# Substitutions in an antibody Fv against a DUF1667 protein

The target is a bacterial DUF1667 domain-containing protein.

Target sequence: MSTRELTCVVCPGGCTIVVDVDNDETPVVTRIQGNNCPRGEAWARQEVENPMRTIASSVPVRGGDFPLVSVRTRRPIPLTKIREVMEEIRTLSLEAPVEIGSVVLASPAGCDTEVVATRRVKAAAPCAGA

Starting Fv, with the heavy and light chains each numbered sequentially: VH: QVQLQESGPGLVKPSETLSLTCTVSGFDIYFSALHWVRQAPGKGLEWLGVIISAGIAYYNTPFTSRLTISVDTSKNQFSLKLSSVTAADTAVYYCARSDDHAFDHWGQGTLVTVSS VL: EIVLTQSPDFQSVTPKEKVTITCRASQSVDSYLHWYQQKPDQSPKLLIKHATELQSGIPSRFSGSGSGTDFTLTINSLEAEDAATYYCQQTDSAPLTFGQGTKLEIK

In silico complex, binder last:
Amino acid sequence: MSTRELTCVVCPGGCTIVVDVDNDETPVVTRIQGNNCPRGEAWARQEVENPMRTIASSVPVRGGDFPLVSVRTRRPIPLTKIREVMEEIRTLSLEAPVEIGSVVLASPAGCDTEVVATRRVKAAAPCAGA
Amino acid sequence: QVQLQESGPGLVKPSETLSLTCTVSGFDIYFSALHWVRQAPGKGLEWLGVIISAGIAYYNTPFTSRLTISVDTSKNQFSLKLSSVTAADTAVYYCARSDDHAFDHWGQGTLVTVSS
Amino acid sequence: EIVLTQSPDFQSVTPKEKVTITCRASQSVDSYLHWYQQKPDQSPKLLIKHATELQSGIPSRFSGSGSGTDFTLTINSLEAEDAATYYCQQTDSAPLTFGQGTKLEIK
Repeated sequence: MSTRELTCVVCPGGCTIVVDVDNDETPVVTRIQGNNCPRGEAWARQEVENPMRTIASSVPVRGGDFPLVSVRTRRPIPLTKIREVMEEIRTLSLEAPVEIGSVVLASPAGCDTEVVATRRVKAAAPCAGA
Repeated sequence: QVQLQESGPGLVKPSETLSLTCTVSGFDIYFSALHWVRQAPGKGLEWLGVIISAGIAYYNTPFTSRLTISVDTSKNQFSLKLSSVTAADTAVYYCARSDDHAFDHWGQGTLVTVSS
Repeated sequence: EIVLTQSPDFQSVTPKEKVTITCRASQSVDSYLHWYQQKPDQSPKLLIKHATELQSGIPSRFSGSGSGTDFTLTINSLEAEDAATYYCQQTDSAPLTFGQGTKLEIK
């Protein structure tokens, strides 16, 4: 049994929400207090019971006019999966050209989302004289 | 929460090697693109290079023969070495992180003077 | 190498005026142009990314426009604290380059 305090980000009011949970490992919300609207209650339950996050990173690109491209998860992923997703991203090395929105990981750590490139990287011009 | 801090000697003799370190916190250095930028007194900004994925570096063309950028992930640090310096290398040196290619966080900068 | 040319180099301005700074690229950089503010003895601070996107924490009086080769930073109703040097930067291709800077001073 534990109590957590959150500041609601859903409404302009910024309510302080107090949430009681049955345990810390797989929390199930037993009580929510301090919210001014149903949206704040729903947000606090989601944040406590199943927090979700978007991950962004930079990955190497071979043969491009720039040596890297930013990537991100298309949808948020469970907080508990972040380390595994980051480990998969760590193994990436892309070949130019890279197109905006291209999928670089289809189901990272089994999550229901992709990791996608956030911009293009053009292929480098051929080296003229070396 | 993201922080970068440059450190190193403020005075370097001509022909020697300028060596700087950037200590970072609040993000995983392995997954980041990290840049060095310099600014000569009263002048504009000059991009020196970038390091990514714990070892792949790319240098601005004038510096390819003199510049080495490296990373030490165990210390959350990345470094710059610029060999054979002259008075023209006197500048404030900045480290910076890029997010989606924009430099969203910069160190405070450190002045390095090249003088006899 | 892509050259970025800013205009003007220097401008003395009165508070509450609208200020426009331009950046012209020697070739298209699409939307991969960013704006930075640098106050004396400080590091640069990101204002606008990707030509038009206001960075989190930056006052809404700052805005950016343009694409391709011609870009504009606008300060709508200048504040005294906006006295600084402003730089554009392209990240379309290496080497990454900055404009020469535009210094704004308050009258």

Every structure and outcome here is computed rather than measured, so any effect on binding is at best a reasonable guess.

## Variant 1

Q: How does the starting design, our first baseline, respond to heavy Phe31Leu together with heavy Tyr58Phe?

A: It is essentially unchanged by the score, and the baseline stays. In CDR-H1, heavy Leu31 keeps the backbone hydrogen bonds to target Ser57 and Ser58 and still lies against target Met86, while trading contact with target Arg90 for packing against Ser57 and Ile89. In CDR-H2, heavy Phe58 rests on target Pro67 as the tyrosine does. Both substitutions preserve a hydrophobic surface, which may explain the tie.

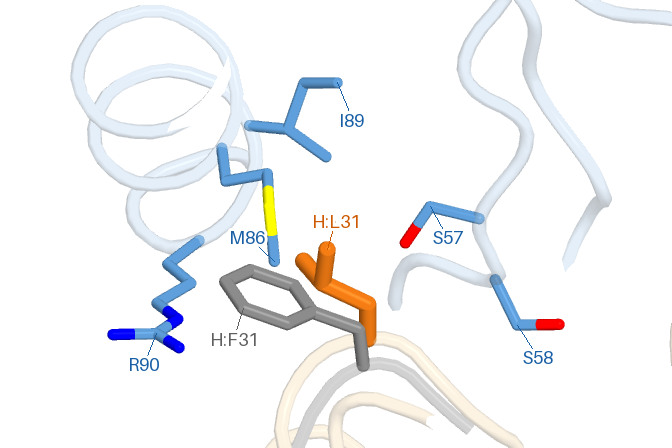
Heavy Phe31Leu near target Ser57, Ser58, Met86, Ile89 and Arg90, with the old side chain gray, the new one orange and the target's residues blue. Each close-up shows one of several predicted models, with close polar atoms joined by dashes; the text follows the consensus of the predictions, so the two can differ.

## Variant 2

Q: What happens with light Asp30Tyr and light Asp92Tyr?

A: The variant is far inferior by the score and is set aside. In the baseline, these aspartates in CDR-L1 and CDR-L3 each form a salt bridge with target Arg120, although light Asp92 also sits near the negative charge of target Asp65. The variant cannot be placed reliably on the target, so its contacts are unknown. Loss of the acidic partners for target Arg120 is a plausible cause, but the pair does not reveal each substitution's share.

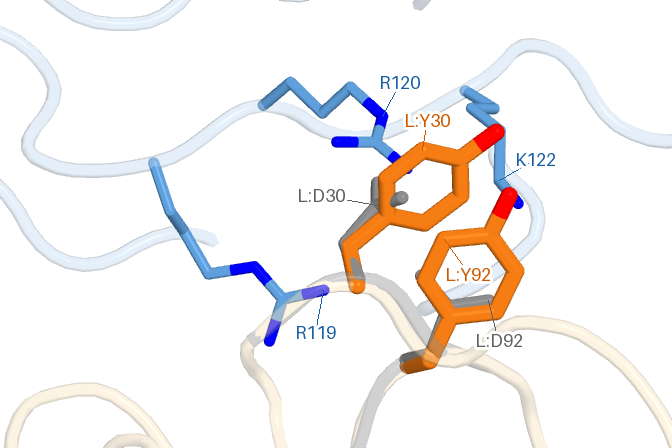
Light Asp92Tyr and Asp30Tyr, laid onto the baseline pose, with target Arg119, Arg120 and Lys122.

## Variant 3

Q: How does heavy Tyr30Leu combined with heavy His101Asp compare with the baseline?

A: It is superior by the score and becomes the baseline. In CDR-H3, heavy His101 lies against target Phe66, Leu68 and Arg119 and hydrogen-bonds to that arginine. Aspartate concentrates on the arginine, forming a salt bridge with it. Heavy Tyr30 leans on target Arg90, whereas the leucine only grazes target Ser57, Arg83, Met86 and Arg90. Light Tyr32 also gains a hydrogen bond to the backbone of target Arg120. The new charge pair is an attractive explanation, but neither substitution is tested alone.

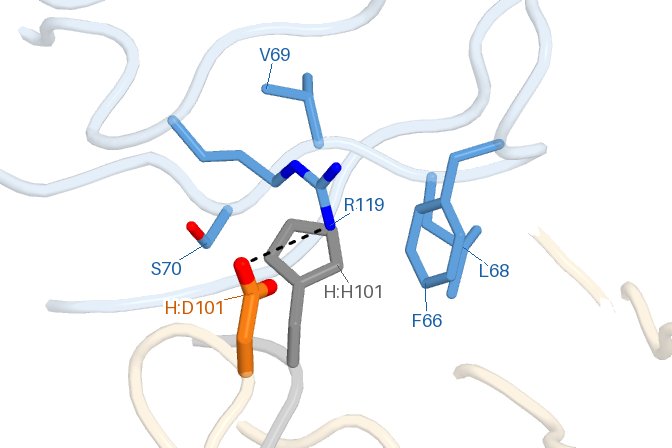
Heavy His101Asp among target Phe66, Leu68, Val69, Ser70 and Arg119.

## Variant 4

Q: What is the effect of light Asp30Lys with light Leu96Asn?

A: By the score this pair is far inferior, so variant 3 remains the baseline. There, light Asp30 pairs with target Arg120 and light Leu96 sits against target Phe66. No dependable pose emerges for the variant. Lysine would bring a positive charge toward an arginine, and asparagine would offer a polar amide to an aromatic ring, so either or both could be responsible.

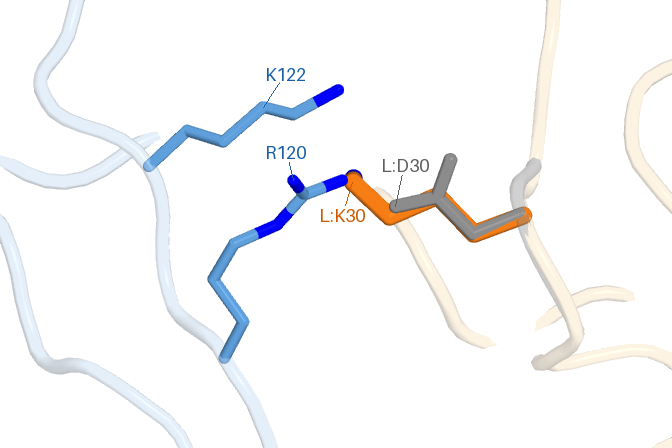
Light Asp30Lys, laid onto the baseline pose, with target Arg120 and Lys122.

## Variant 5

Q: How does heavy Phe31Leu fare on its own?

A: It is about level by the score and is not carried forward. In this baseline, heavy Phe31 nestles against target Ile82 and Met86. Leucine gives up that packing, but its backbone hydrogen-bonds to target Ser57. The loss and the gain may roughly cancel.

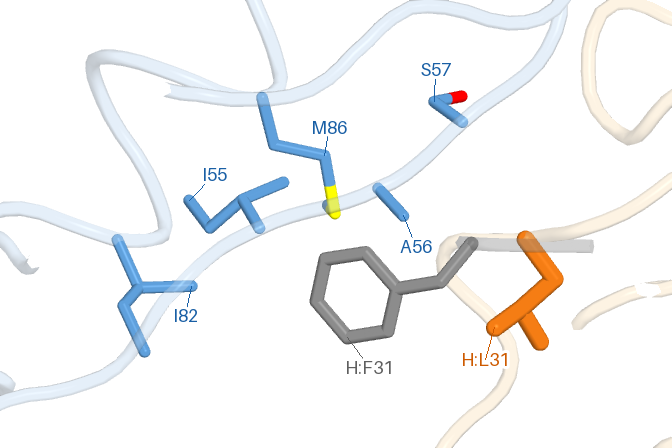
Heavy Phe31Leu with target Ile55, Ala56, Ser57, Ile82 and Met86.

## Variant 6

Q: What if heavy Phe31Leu is accompanied by light Thr91Arg?

A: The combination is inferior by the score, and the baseline holds. Heavy Leu31 keeps target Met86, exchanges Ile82 for Ile55 and bonds through its backbone to target Ser57. Light Arg91 retains the threonine's backbone hydrogen bond to target Arg119 and reaches target Phe66, but it puts a positive charge beside that arginine. Since the leucine alone is neutral in variant 5, light Arg91 is the likelier cause, perhaps through repulsion.

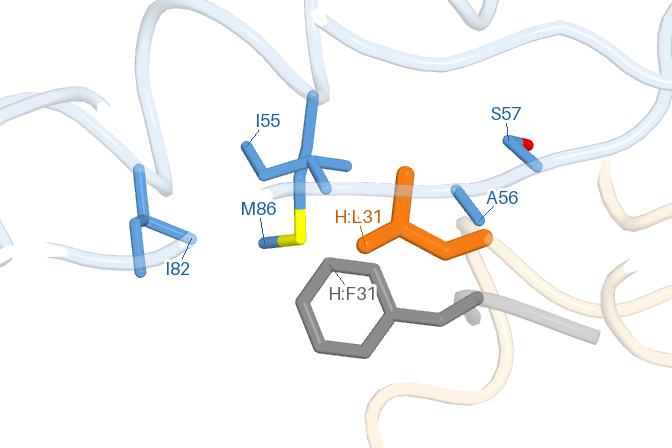
Heavy Phe31Leu in this variant, near target Ile55, Ser57, Ile82 and Met86.

## Variant 7

Q: Where does light Tyr32Thr stand against the baseline?

A: It is inferior by the score and is dropped. Light Tyr32, in CDR-L1, lies along target Arg119 and Arg120 and hydrogen-bonds to the latter's backbone. The shorter threonine only brushes target Thr118 and Arg119, and the pose shifts. Some contacts appear, including heavy Ala33 with target Leu68 and heavy Trp47 with target Phe66, while heavy Ile56 leaves target Pro60. A hydroxyl without the ring's reach and surface seems insufficient.

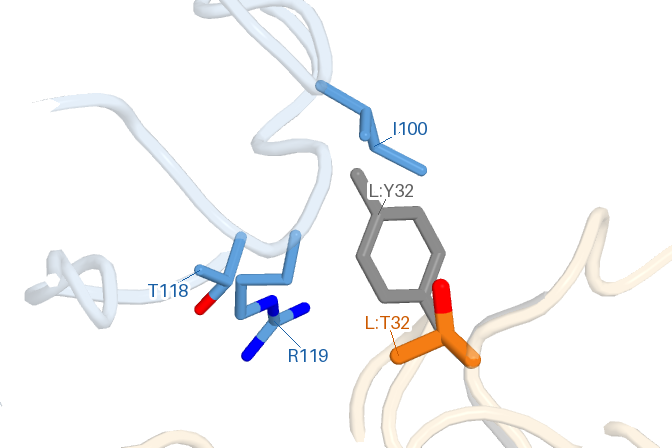
Light Tyr32Thr, with the old binder laid onto the new pose, near target Ile100, Thr118 and Arg119.

## Variant 8

Q: What does heavy Tyr58Arg do?

A: It gives a design that is inferior by the score, leaving the baseline in place. Heavy Tyr58 covers target Pro67 and Leu68, while arginine keeps only the proline. Heavy Val50 also loses target Leu68, although light Thr91 gains target Phe66 and heavy Phe31 moves from target Ile82 to Arg90. This nonpolar patch probably suits an aromatic ring better than a flexible, charged chain.

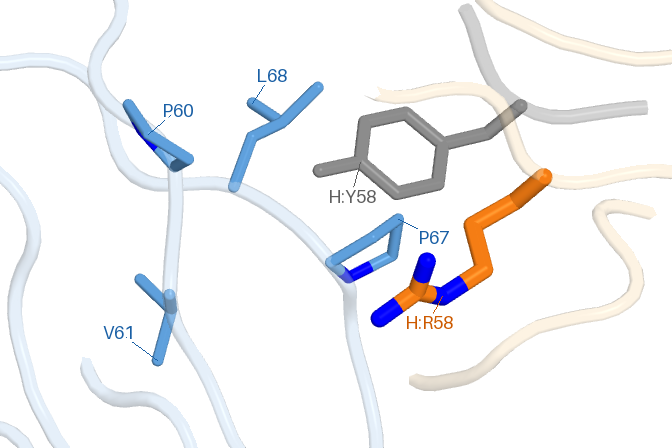
Heavy Tyr58Arg beside target Pro60, Val61, Pro67 and Leu68.

## Variant 9

Q: How does light Asp30Tyr perform as a single substitution?

A: By the score it is inferior, and it is not kept. The salt bridge to target Arg120 gives way to a ring resting against target Arg120 and Lys122. That packing apparently cannot replace a negative charge near these basic residues. The setback is smaller than in variant 2, though that variant starts from a different baseline.

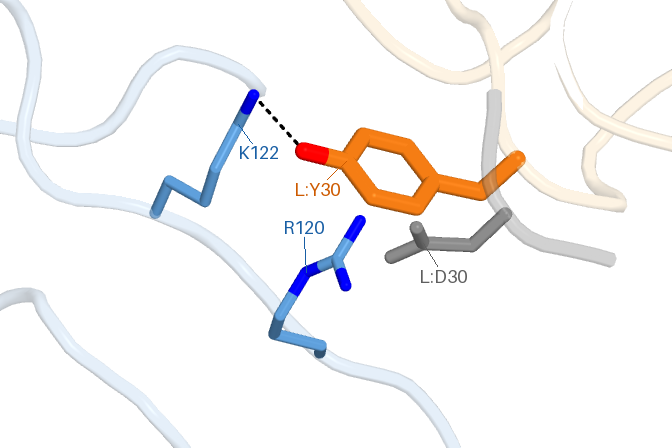
Light Asp30Tyr with target Arg120 and Lys122.

## Variant 10

Q: What follows from light Tyr32Ala?

A: The variant is inferior by the score, so the baseline is unchanged. Alanine makes no lasting contact with the target, giving up the tyrosine's packing against target Arg119 and Arg120 and its hydrogen bond. The pose shifts, bringing heavy Val50 from target Leu68 to Phe66 and heavy Ile56 onto target Pro67. Together with variant 7, this suggests that the tyrosine helps set the Fv's orientation.

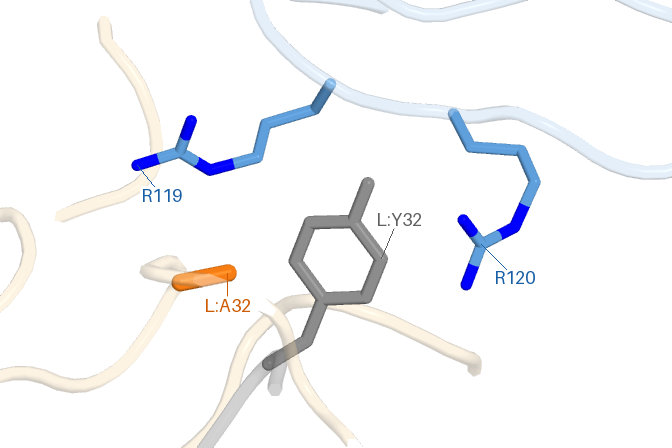
Light Tyr32Ala with target Arg119 and Arg120.

## Variant 11

Q: How does heavy Ser53Asn compare?

A: It is superior by the score and takes over as the baseline. Heavy Ser53, in CDR-H2, hydrogen-bonds to target Arg90. Asparagine holds that arginine through its own backbone, while its side chain bonds to the backbone of target Ser58. The longer amide seems to let one residue link a target strand and helix.

Changes nearby may also contribute. Heavy Phe31 leaves target Ile82 for Glu87 and Arg90, and heavy Tyr58 gains a hydrogen bond to the backbone of target Val61, although heavy Val50 loses target Leu68.

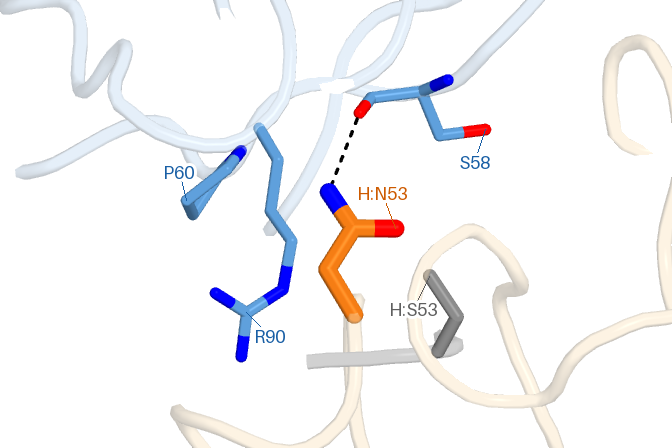
Heavy Ser53Asn with target Ser58, Pro60 and Arg90.

## Variant 12

Q: What is the result of heavy Ala33Val?

A: Superior by the score, this variant becomes the baseline. Heavy Ala33, in CDR-H1, hardly reaches target Ser58 and Leu68, whereas valine settles against the leucine. Its extra methyl groups probably fill a small gap beside a hydrophobic side chain.

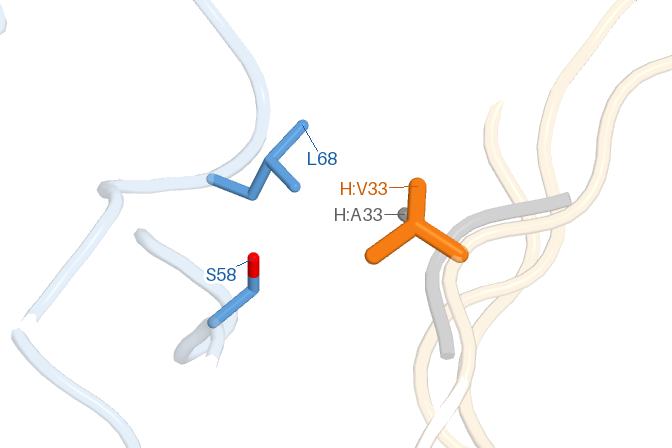
Heavy Ala33Val with target Ser58 and Leu68.

## Variant 13

Q: How does the design respond to light Asp30Glu?

A: It is roughly equal by the score, and the baseline keeps aspartate. The salt bridge to target Arg120 dwindles to a glancing contact with glutamate, so the contacts alone do not explain the tie. Set beside variant 9, the result suggests that a nearby negative charge matters more than one exact salt bridge.

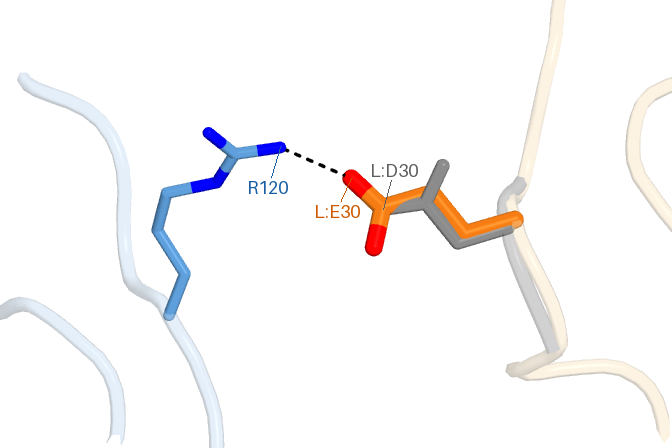
Light Asp30Glu beside target Arg120.

## Variant 14

Q: Where does heavy Phe31Ile stand?

A: It is inferior by the score, and variant 12 remains the baseline. Heavy Phe31 now spans Met86, Glu87 and Arg90 on the target helix, and isoleucine loses the glutamate. The salt bridge from heavy Asp28 to target Arg83 also disappears, as do the backbone hydrogen bonds from heavy Leu30 and Asn53 to target Arg90. The ring may help seat these neighbors against the helix. Leucine's ties come from earlier baselines with different contacts, so the contrast could reflect either context or side-chain shape.

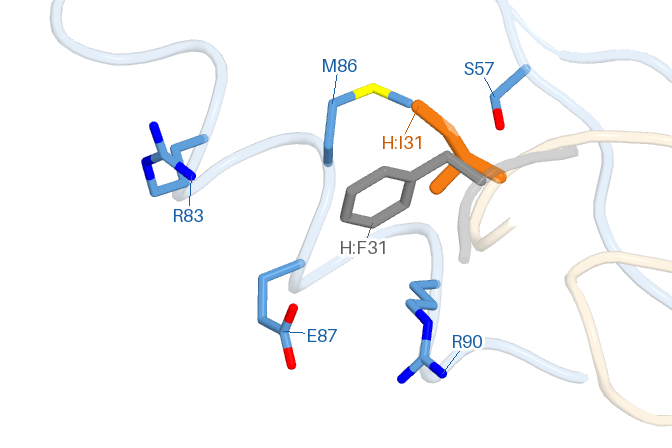
Heavy Phe31Ile with target Ser57, Arg83, Met86, Glu87 and Arg90.

## Variant 15

Q: What happens when heavy Asn53Gly is paired with light Ser93Glu?

A: The pair is far inferior by the score and is discarded. Glycine has no stable contact with the target, forfeiting the asparagine's hydrogen bonds to target Ser58 and Arg90, and heavy Leu30 loses its backbone bond to that arginine too. Light Glu93 still touches target Asp65, as serine does, but now sets one negative charge against another. Both changes look unfavorable, and their effects cannot be separated here.

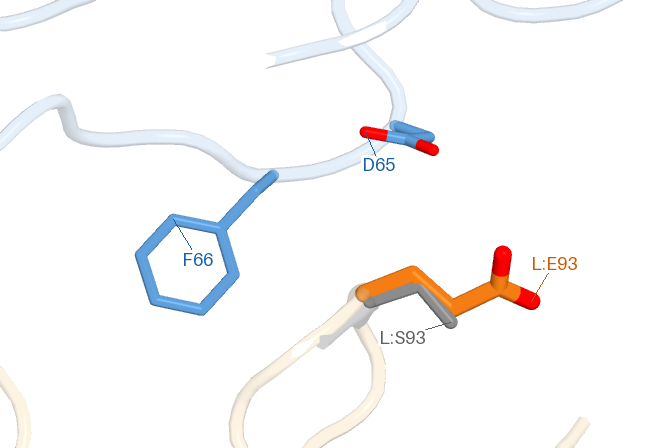
Light Ser93Glu with target Asp65 and Phe66.

## Variant 16

Q: How does heavy Tyr58Phe fare alone?

A: The two designs are comparable by the score, so the baseline retains tyrosine. Either ring sits against target Pro67. In agreement with variants 1 and 8, the aromatic surface seems to be the useful feature, and the hydroxyl appears dispensable.

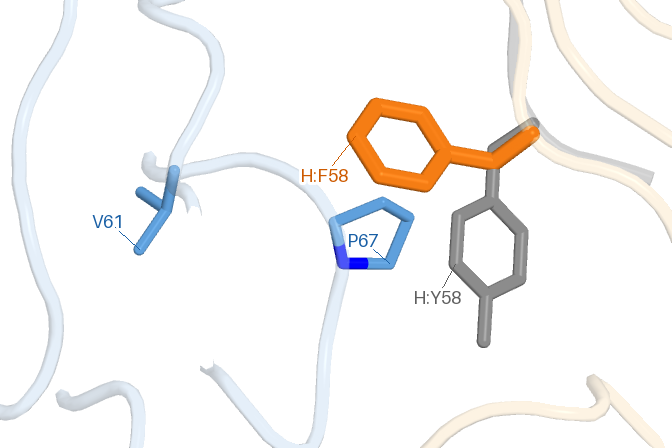
Heavy Tyr58Phe with target Val61 and Pro67.

## Variant 17

Q: What is the effect of heavy Phe31Lys?

A: This variant is inferior by the score and is not adopted. Lysine lies along target Met86 and Arg90 but loses target Glu87, despite their opposite charges. As with isoleucine, heavy Asp28 loses its salt bridge to target Arg83, and heavy Leu30 and Asn53 lose their backbone bonds to target Arg90. The same losses from such different side chains point to the missing ring more than to the added charge.

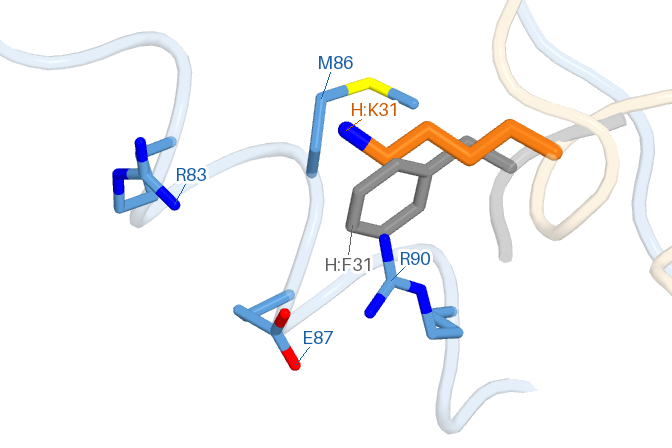
Heavy Phe31Lys with target Arg83, Met86, Glu87 and Arg90.

## The resulting design and what the target wants

The best design is variant 12, which carries heavy Tyr30Leu, Ala33Val, Ser53Asn and His101Asp with an unchanged light chain. It is far superior to the start by the score, and its interface is predicted with moderate confidence.

Final sequence: VH: QVQLQESGPGLVKPSETLSLTCTVSGFDILFSVLHWVRQAPGKGLEWLGVIINAGIAYYNTPFTSRLTISVDTSKNQFSLKLSSVTAADTAVYYCARSDDDAFDHWGQGTLVTVSS VL: EIVLTQSPDFQSVTPKEKVTITCRASQSVDSYLHWYQQKPDQSPKLLIKHATELQSGIPSRFSGSGSGTDFTLTINSLEAEDAATYYCQQTDSAPLTFGQGTKLEIK

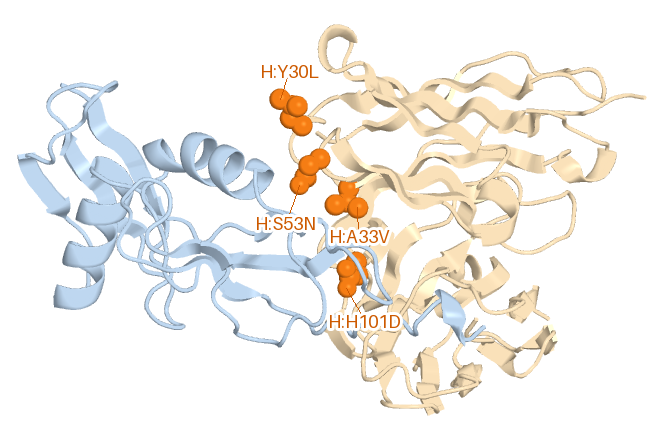
The whole final complex, with the target pale blue, the binder pale orange and the side chains that differ from the start as orange spheres.

Around target Arg119 and Arg120, the predictions favor acidic residues supported by a tyrosine. That means aspartate or glutamate at light 30, tyrosine at light 32 and probably aspartate at heavy 101, whose benefit is seen only alongside heavy Leu30. Light Thr91 and Asp92 add backbone hydrogen bonds to target Arg119.

Across target Pro60, Phe66, Pro67 and Leu68, they favor nonpolar surfaces: valine over alanine at heavy 33 and either tyrosine or phenylalanine at heavy 58, with heavy Ile52 and light Leu96 also covering the patch. At the target helix, they favor phenylalanine at heavy 31 and asparagine at heavy 53, which links target Arg90 to the backbone of target Ser58.

The predictions weigh against shrinking light Tyr32, removing the acid at light 30, and placing arginine at heavy 58 or isoleucine or lysine at heavy 31. Less directly, the paired substitutions caution against positive charge at light 30 or 91, tyrosine at light 92, an added acid at light 93, a polar residue at light 96 and glycine at heavy 53.